# Fitting a minibinder to an ABC transporter ATPase

A loop tyrosine, contacted by several binder residues at once, is the landmark of this site on the ATPase subunit of an ABC-type multidrug transport system. The structures and outcomes below are model predictions, and none has been checked by experiment.

Target: MQPDILKVDSVQLSFNDRKILQDVFLQCRRGEIVGLLGRNGSGKSSLLKIIFGSLIPSYKYVSINDEYIYSGYADGRIAYLPQHNYLPHGIKISALARTMIDKLFWEEFADQQIYQKHHHKTVGQLSGGELRMLETLMIIYNKADFILLDEPFTHISPVQTEYFKPVIKACAKRKGIIITDHQYYNVLDVSDKLIVLENGCTKPINHVDELITYHYISGIK

Starting binder: MFSKKVKEIIKIGKEVLARLQGLKTSGVEVKKAVQKSKDKLKVTFLNLKDGKKVIREFDIDED

Predicted structure:
């Protein structure tokens, strides 16, 4: 029994002759969290959208177990948490959960504080931070085998962030996760592997000091 | 033909799929829906922007 592997290779993306992604290589195994780091505008969200299939690049190779994937969302094997809010405001949260949550994970999801407190409400009755937490949970407890998280810690409190970290790690025991956030310390905290996206290329990172070399963080000592 | 719960699942699934891709709900069509058993629903959506079929399987829970 081999764990599933998501492979992303040779991604090329250009806008008006400006190269955004030039040569990208990353792999994510089921059971693994891959942290994707990079400055704002480095192409992190574009790369996740290309893997998901909502953004069409000049070239890509995306596969699960060496079977080519044209669009990761088409068969439901890849789920993506976008930066924008995506849940419809007028829908009751319990109805939304019944639709989106994989029943294999129902008890774990239903035990989350956000669901216990708010299941009877509509999405529109949540605060911004509560909405972001719910949106993240709806993705991580989805039926998909691979989860792409685009800024899950943005707009939530530090207390909420610390609550989420063990939830994300528990999900990773059963899924492959690629996570990015501009709050780089939180990405470091949850990730099993780190990759920096700089100048359109991916580089693996073995130690946090390498982030200074790639100008991702300040060289202040 | 479909129960109220199944119709709700299809409606929610369509709307969430569209919004996840930054589309209006009208940017996604339901092409086919098949209730495979009392507790399983398979829906084929069409993304009108790229012409791709999108297949989702939903659990139907009776409370």
């Amino acid at each position: 029994m081999q764990p599933d592997i998501l492979k992303v290779d040779s991604v090329q993306l250009s806008f008006n002759d400006r190269k955004i992604l030039q040569d990208v290589f990353l792999q994510c195994r089921r059971g693994e969290i891959v942290g994707l780091l990079g400055r704002n505008g480095s192409g992190k969200s574009s790369l996740l959208k290309i893997i998901f299939g909502s953004l069409i690049p000049s070239y890509k190779y995306v596969s699960i177990n060496d079977e080519y994937i044209y669009s990761g969302y088409a068969d439901g094997r890849i789920a993506y948490l976008p930066q924008h809010n995506y849940l419809p405001h007028g829908i009751k949260i319990s109805a939304l959960a019944r639709t989106m949550i994989d029943k294999l994970f129902w008890e774990e999801f239903a035990d989350q504080q956000i669901y216990q407190k708010h299941h009877h409400k509509t999405v529109g009755q949540l605060s911004g931070g509560e909405l972001r937490m719910l949106e993240t949970l709806m993705i991580i407890y989805n039926k998909a085998d691979f989860i792409l998280l685009d800024e899950p810690f943005t707009h939530i409190s530090p207390v909420q962030t610390e609550y989420f970290k063990p939830v994300i790690k528990a999900c990773a025991k059963r899924k492959g996760i690629i996570i990015t956030d501009h709050q780089y310390y939180n990405v470091l905290d949850v990730s099993d592997k780190l990759i920096v996206l700089e100048n359109g290329c991916t580089k693996p990172i073995n130690h946090v000091d390498e982030l200074i070399t790639y100008h991702y963080i300040s060289g202040i000592k | 033909m479909f129960s109220k719960k199944v119709k709700e699942i299809i409606k929610i699934g369509k709307e969430v799929l569209a919004r996840l891709q930054g589309l209006k709900t009208s940017g996604v069509e339901v092409k086919k829906a098949v209730q495979k058993s009392k507790d399983k629903l398979k829906v084929t959506f069409l993304n009108l922007k790229d012409g791709k079929k999108v297949i989702r399987e939903f659990d139907i829970d009776e409370d």

The 63-residue binder lays helix 1 across target Tyr86, Pro88 and Thr99, and runs strand 3 past that tyrosine, target Tyr73. Each round mutates the baseline, the best binder so far. Because mutations come in groups, their individual effects remain uncertain.

## Helix 1 and strand 3

Problem: What do R19I in helix 1 and D63Q at the binder's tail do in round 1?

Solution: They bring a large predicted loss, with no reliable pose. Binder Arg19 packs on target Tyr86 and Pro88 and hydrogen-bonds to the Tyr86 backbone, while binder Asp63 only grazes target Arg98. Isoleucine cannot make that side-chain bond, and its branched shape may fit poorly.

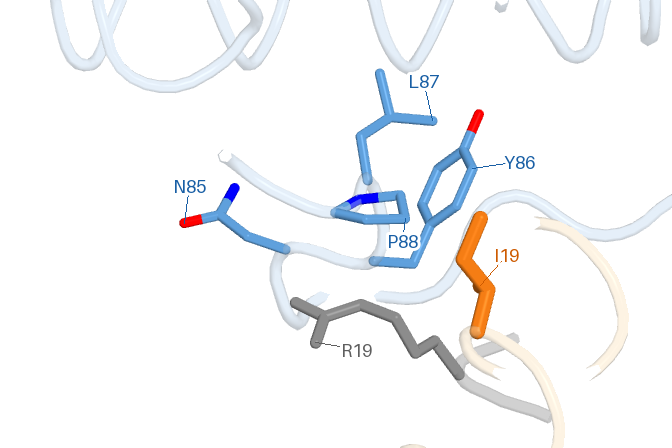
R19I on the baseline pose near target Tyr86 and Pro88, with the old side chain gray, the new one orange and target residues blue. Only one of the repeated predictions is pictured each time, with dashes for its possible hydrogen bonds; the text follows the consensus of the predictions, so the two can differ.

Problem: Round 2 combines E8G and L20M in helix 1 with I55T in strand 3. How does it fare?

Solution: The set is predicted to be severely damaging, and no dependable complex emerges. Binder Leu20 rests on target Pro82 and Tyr86, and binder Ile55 pairs backbones with target Ala74. Glu8 hardly meets the target, but glycine there could loosen the helix.

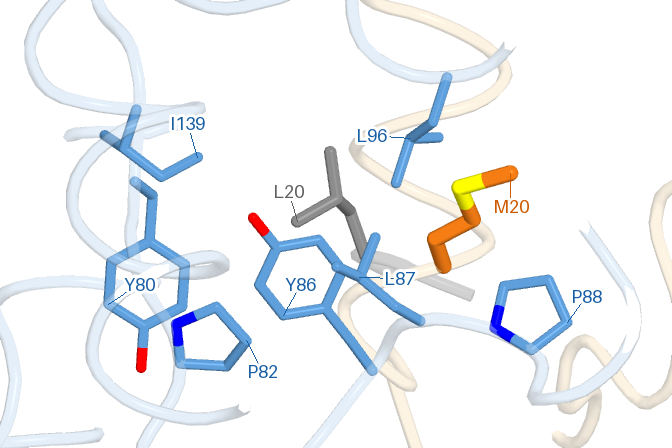
L20M near target Pro82, Tyr86 and Ile139.

Problem: What follows from K5D in helix 1 and R56W in strand 3 in round 3?

Solution: A large loss is predicted, and the binder's placement becomes uncertain. Binder Lys5 has no stable partner, but Arg56 hydrogen-bonds to the target Tyr73 backbone. A rigid indole may be unable to replace arginine's long, flexible donor.

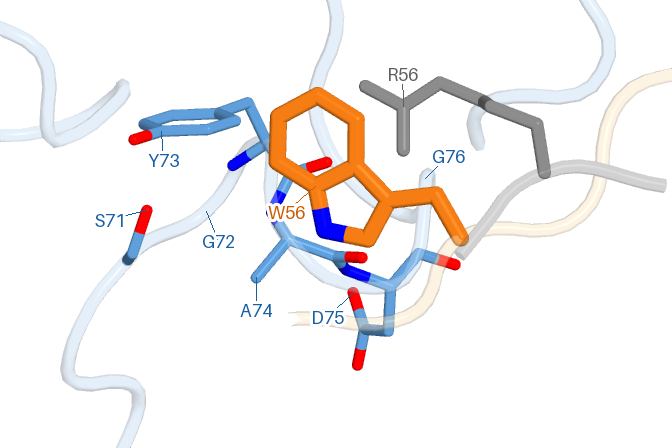
R56W on the baseline pose beside target Tyr73 and Ala74.

Problem: Does round 4, with V16I and R19W in helix 1 and F58H in strand 3, change the fit?

Solution: It is predicted to be very damaging and yields no convincing pose. Binder Val16 sits against target Tyr86, Pro88 and Met100, next to binder Arg19, so enlarging both could crowd the patch. Histidine also adds polarity where binder Phe58 covers target Thr99.

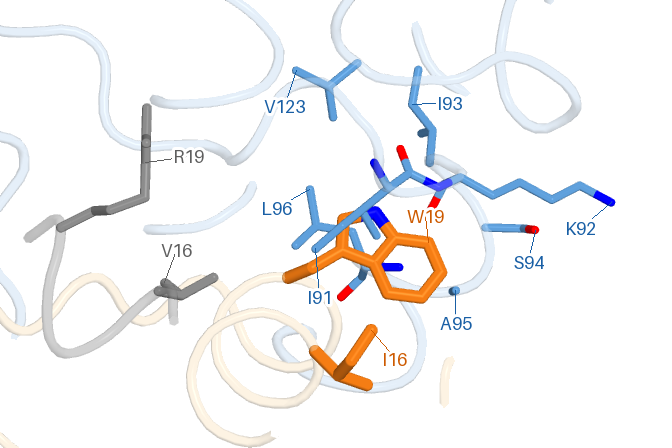
R19W and V16I on the baseline pose, with target Ile91, Ala95 and Leu96.

## Around target Pro88 and Tyr73

Problem: What happens in round 5, with E8L in helix 1 and the loop mutations G22Y and D50E?

Solution: The predicted loss is large, leaving no trustworthy pose. Binder Gly22 brushes target His84 just past the helix, where a turn may need glycine's flexibility. Lengthening binder Asp50 could also disturb its hydrogen bond to target Tyr73.

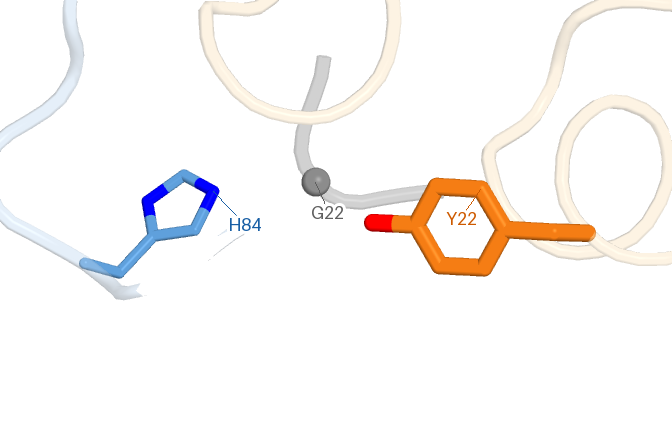
G22Y on the baseline pose near target His84.

Problem: Round 6 makes E15M in helix 1 and K52V in strand 3. What is the result?

Solution: The pair is predicted to be advantageous and enters the baseline. Binder Met15 keeps glutamate's contact with target Pro88 and adds Ile91. Binder Val52 packs on target Tyr73 and Ala74, in a loop that lysine only skimmed. Trading charges for nonpolar groups plausibly suits both surfaces, although binder Val16 loses target Pro88.

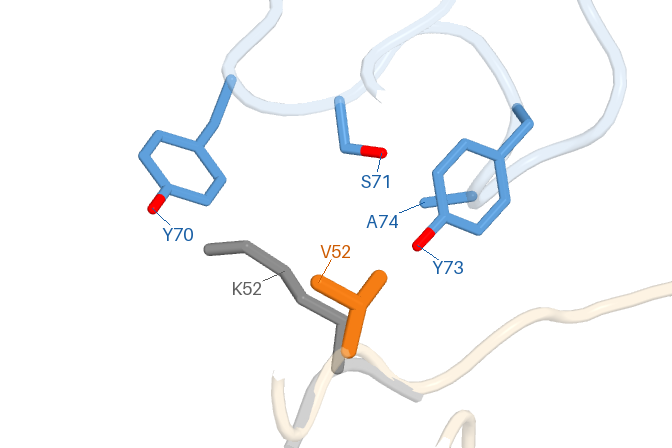
K52V beside target Tyr70, Ser71, Tyr73 and Ala74.

Problem: How do I12V and M15I in helix 1, plus R56I in strand 3, fare in round 7?

Solution: They are predicted to be strongly damaging. Binder Val12 swaps target Ala95 for Leu96, and binder Ile15 falls short of target Ile91. Binder Ile56 loses arginine's hydrogen bonds to the target Tyr73 and Ala74 backbone, and binder Ile55 loses its pairing too, suggesting that Arg56 helps anchor the strand.

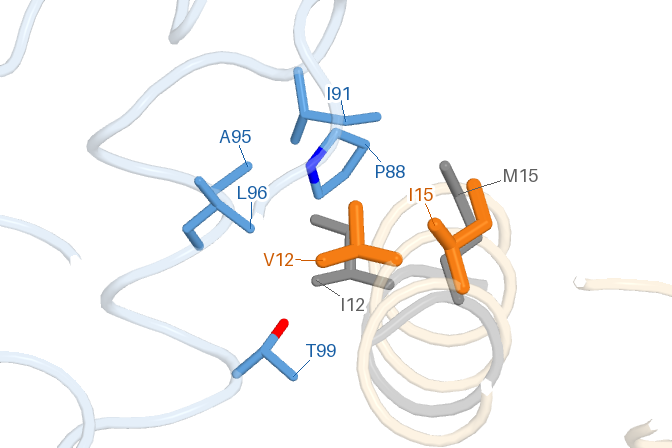
I12V and M15I near target Pro88, Ile91, Ala95 and Leu96.

Problem: What does helix 1 do with M15L, V16N and L20R in round 8?

Solution: The outcome is a predicted loss, with a different pose. Binder Leu15 moves to target Lys203 and Pro204, binder Asn16 hydrogen-bonds to target Asp23, and binder Arg20 forms salt bridges with target Asp9 and Asp23. Polar groups at 16 and 20 probably suit the nonpolar Tyr86 patch poorly.

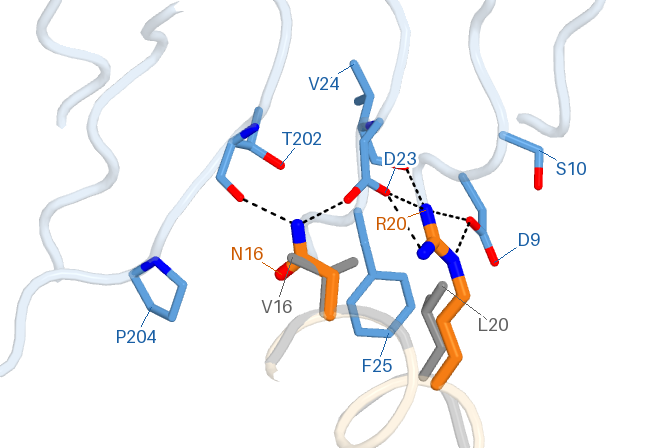
L20R and V16N near target Asp9, Asp23 and Phe25, with the old binder laid onto the new pose.

Problem: Round 9 joins G22A in a loop with V52K and F58Y in strand 3. What comes of it?

Solution: A large predicted loss follows, with no settled pose. Lysine replaces the valine resting on target Tyr73, but the starting binder docked with that lysine. Suspicion therefore also falls on stiffening the binder's turn and adding a hydroxyl near target Thr99.

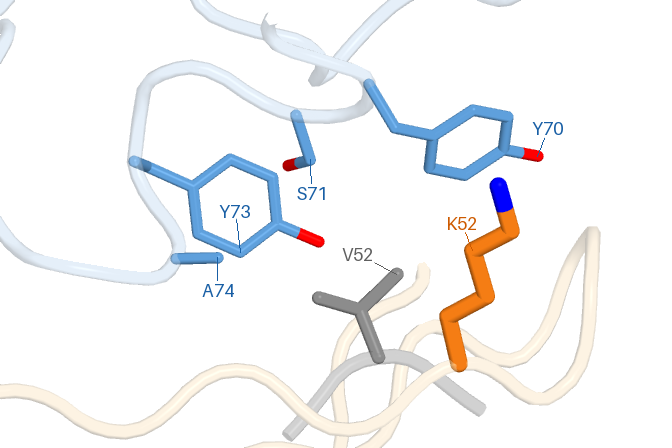
V52K on the baseline pose beside target Tyr73 and Ala74.

Problem: What is the effect of R19L, Q21W and G22Q, around the end of helix 1, in round 10?

Solution: They are predicted to be highly damaging, and docking becomes unreliable. Binder Arg19, which packs on target Tyr86, Leu87 and Pro88, again gives way to a bulky hydrophobe. Binder Gln21, which hydrogen-bonds to target Tyr73, becomes much larger, and the turn loses its glycine. Any of these could be responsible.

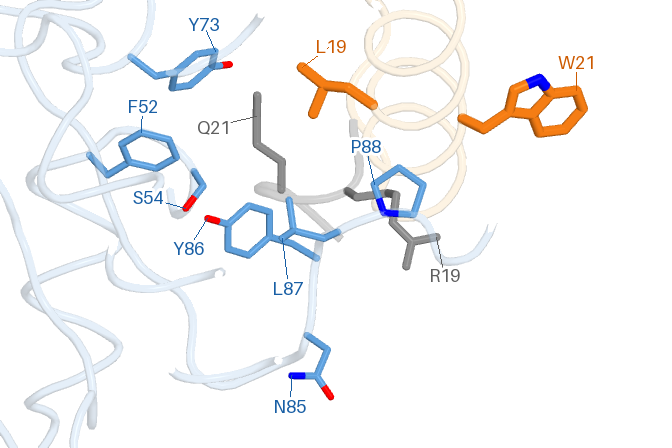
R19L and Q21W on the baseline pose near target Tyr73, Tyr86 and Pro88.

## The flank around target Arg98

Problem: Round 11 places K5R, K11E and R19G along helix 1. How does the design respond?

Solution: A gain is predicted, and all three carry forward. Binder Arg5 packs on target Arg98 despite their like charges and hydrogen-bonds to target Thr99. Binder Ile9 gains target Thr99, and binder Ile12 gains target Leu96. Position 11 stays out of contact. Binder Gly19 gives up arginine's packing but keeps the backbone hydrogen bond to target His84. The arginine therefore seems dispensable, and the earlier substitutes may have had unsuitable shapes.

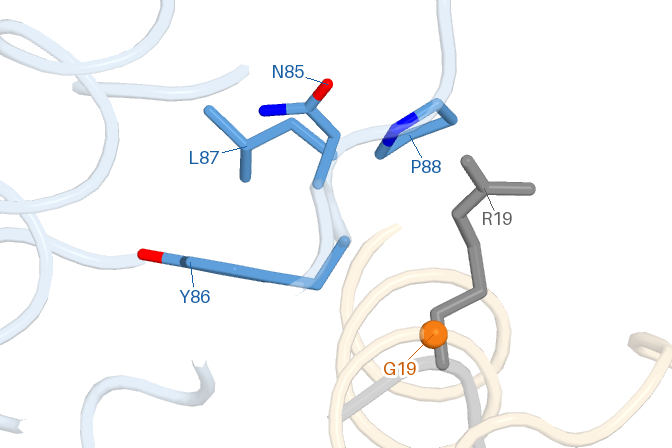
R19G beside target Tyr86, Leu87 and Pro88.

Problem: What about R5A and E8V in helix 1 with N47L in strand 2, in round 12?

Solution: The predicted loss is severe, and no credible pose remains. Alanine cannot supply binder Arg5's hydrogen bond to target Thr99, nor leucine binder Asn47's bond to target Tyr73. Binder Glu8 only skims target Ala95, so the missing polar anchors are a likelier cause.

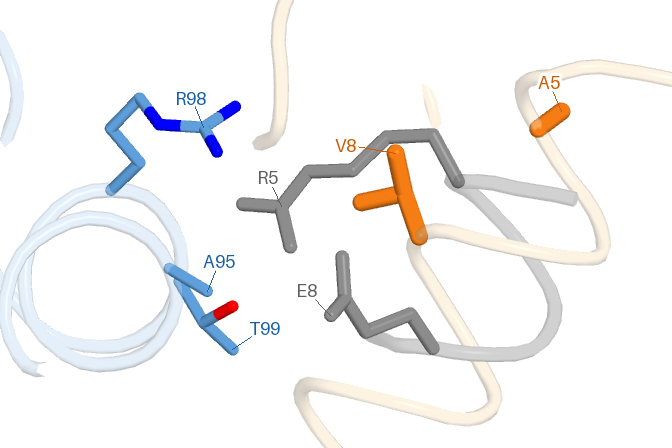
R5A and E8V on the baseline pose near target Ala95, Arg98 and Thr99.

Problem: Round 13 tries I9K, L20Y and Q21F in helix 1. Which way does it go?

Solution: It is predicted to be damaging, despite new contacts. Binder Lys9 bonds to the target Arg98 backbone, binder Tyr20 reaches target Ile139, and binder Phe21 adds target Ser54. However, binder Arg5 loses its packing and hydrogen bond, and binder Arg56 releases target Ala74. The substitutions may shift the binder off these anchors.

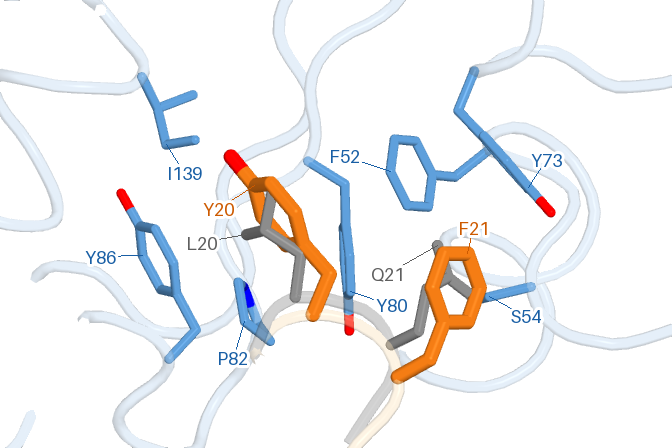
L20Y and Q21F among target Ser54, Tyr73, Tyr86 and Ile139.

Problem: How does round 14 turn out, with Q21L in helix 1 and D61M and E62Y in the tail?

Solution: These mutations are predicted to be advantageous and join the baseline. Binder Leu21 still packs on target Tyr73. Binder Met61 trades a salt bridge with target Arg98 for packing across Arg98, Lys103 and Trp106, whose carbon-rich surfaces plausibly suit methionine. Binder Tyr62 hydrogen-bonds to target Arg98 through its backbone, and binder Arg5 gains a bond to that arginine's backbone.

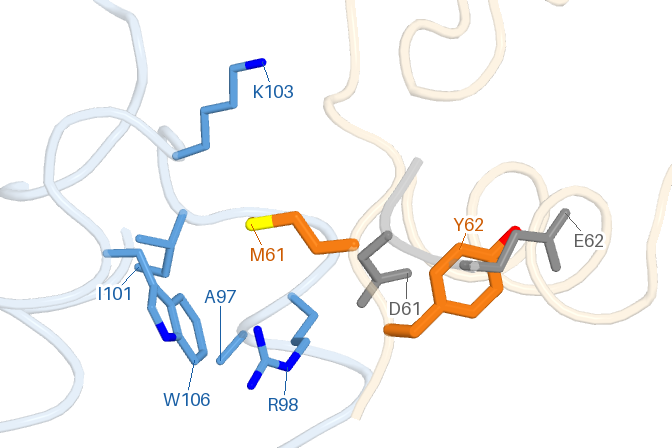
D61M and E62Y near target Arg98, Lys103 and Trp106.

Problem: What do L17Y in helix 1, D59T in strand 3 and M61R in the tail bring in round 15?

Solution: They bring a predicted loss. Binder Thr59 lacks aspartate's salt bridge to target Lys143 and its contacts with Lys103. Binder Arg61 finds backbone hydrogen bonds but abandons target Lys103 and Trp106, while binder Tyr17 finds no lasting partner. Shifting toward positive charge probably suits this basic flank poorly.

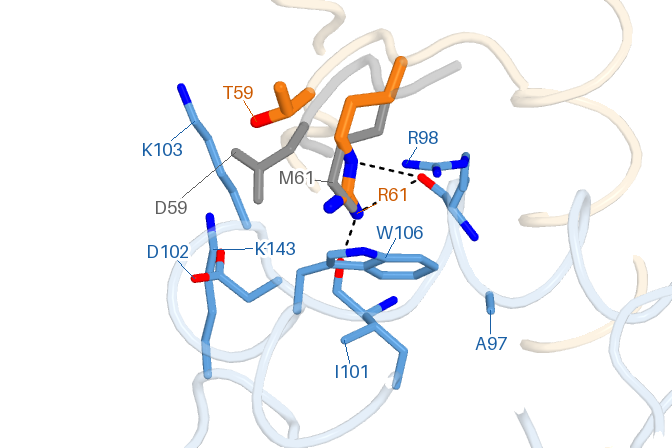
M61R and D59T near target Arg98, Lys103, Trp106 and Lys143.

## The Tyr73 loop and the helix face

Problem: Round 16 makes N47D in strand 2 and K53Y in strand 3. Does it matter?

Solution: The pair is predicted to be tolerated, and the baseline stays. Binder Asp47 hydrogen-bonds to target Tyr73 as asparagine does, suggesting that either acceptor serves. Binder position 53 only grazes target Ala74 with either side chain.

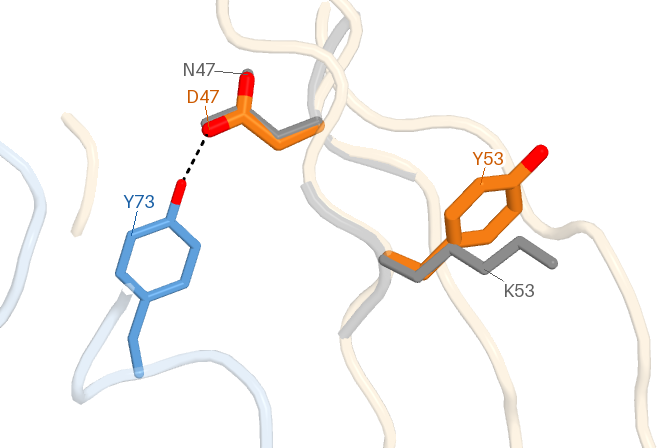
N47D and K53Y with target Tyr73.

Problem: What results from E8L and I12F in helix 1 with V52I in strand 3, in round 17?

Solution: A loss is predicted. Binder Phe12 and Ile52 keep their predecessors' partners, and Leu8 makes no stable contact. Yet binder Arg5 loses its hydrogen bonds, and binder Ile9 leaves target Thr99. The larger ring may prop the helix away.

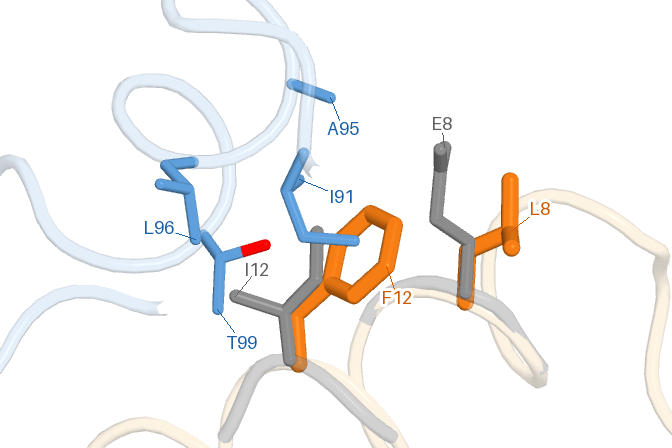
I12F and E8L near target Ile91, Ala95, Leu96 and Thr99.

Problem: How do M15L and G19A in helix 1, with D50F in a loop, fare in round 18?

Solution: They are predicted to be tolerated, leaving the baseline unchanged. Binder Leu15 loses target Ile91, while binder Ala19 packs on target Tyr86 in place of glycine's bond to His84. Binder Phe50 exchanges the hydrogen bond to target Tyr73 for packing on target Ile56. These trades appear to cancel.

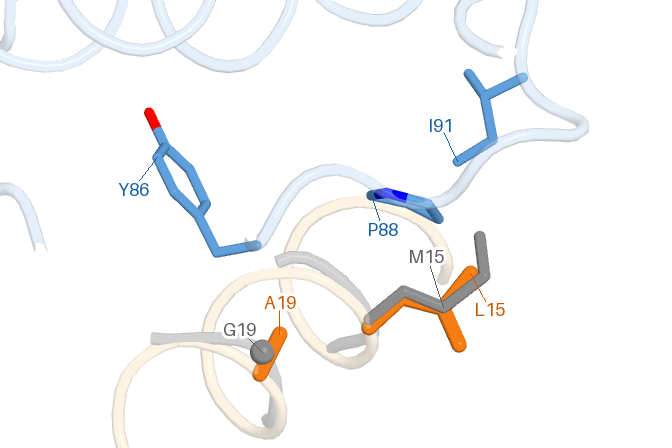
M15L and G19A near target Tyr86, Pro88 and Ile91.

## The whole interface

The best design comes from round 14 and carries K5R, K11E, E15M, R19G, Q21L, K52V, D61M and E62Y. It is a large predicted gain over the start, with a confidently modelled interface.

Final binder: MFSKRVKEIIEIGKMVLAGLLGLKTSGVEVKKAVQKSKDKLKVTFLNLKDGVKVIREFDIMYD

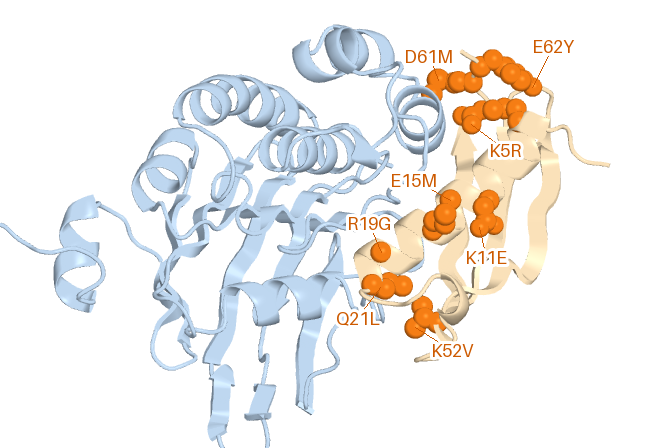
The final complex, with the target pale blue, the binder pale orange and changed side chains as orange spheres.

The predictions favor a nonpolar helix face of moderate bulk. Binder Ile9, Ile12, Met15, Val16 and Leu20 cover the target from Pro82 and Tyr86 to Thr99 and Met100, with Arg5 hydrogen-bonding at one end. Position 19 accepts glycine or alanine.

Around target Tyr73, they favor compact packing from binder Leu21, Val52 and Val54, an acceptor at 47, and the backbone anchors supplied by Ile55 and Arg56. Farther along, they favor binder Phe58 on target Thr99, an acid at 59 between the target's lysines, and a flexible hydrophobe at 61 reaching target Trp106.

The mutations to avoid, each seen only in combination, are bulky hydrophobes at 19, polar groups on the Tyr86 patch, and replacements of binder Gly22, Arg56 or Phe58. Added contacts do not appear to pay when they cost the existing anchors.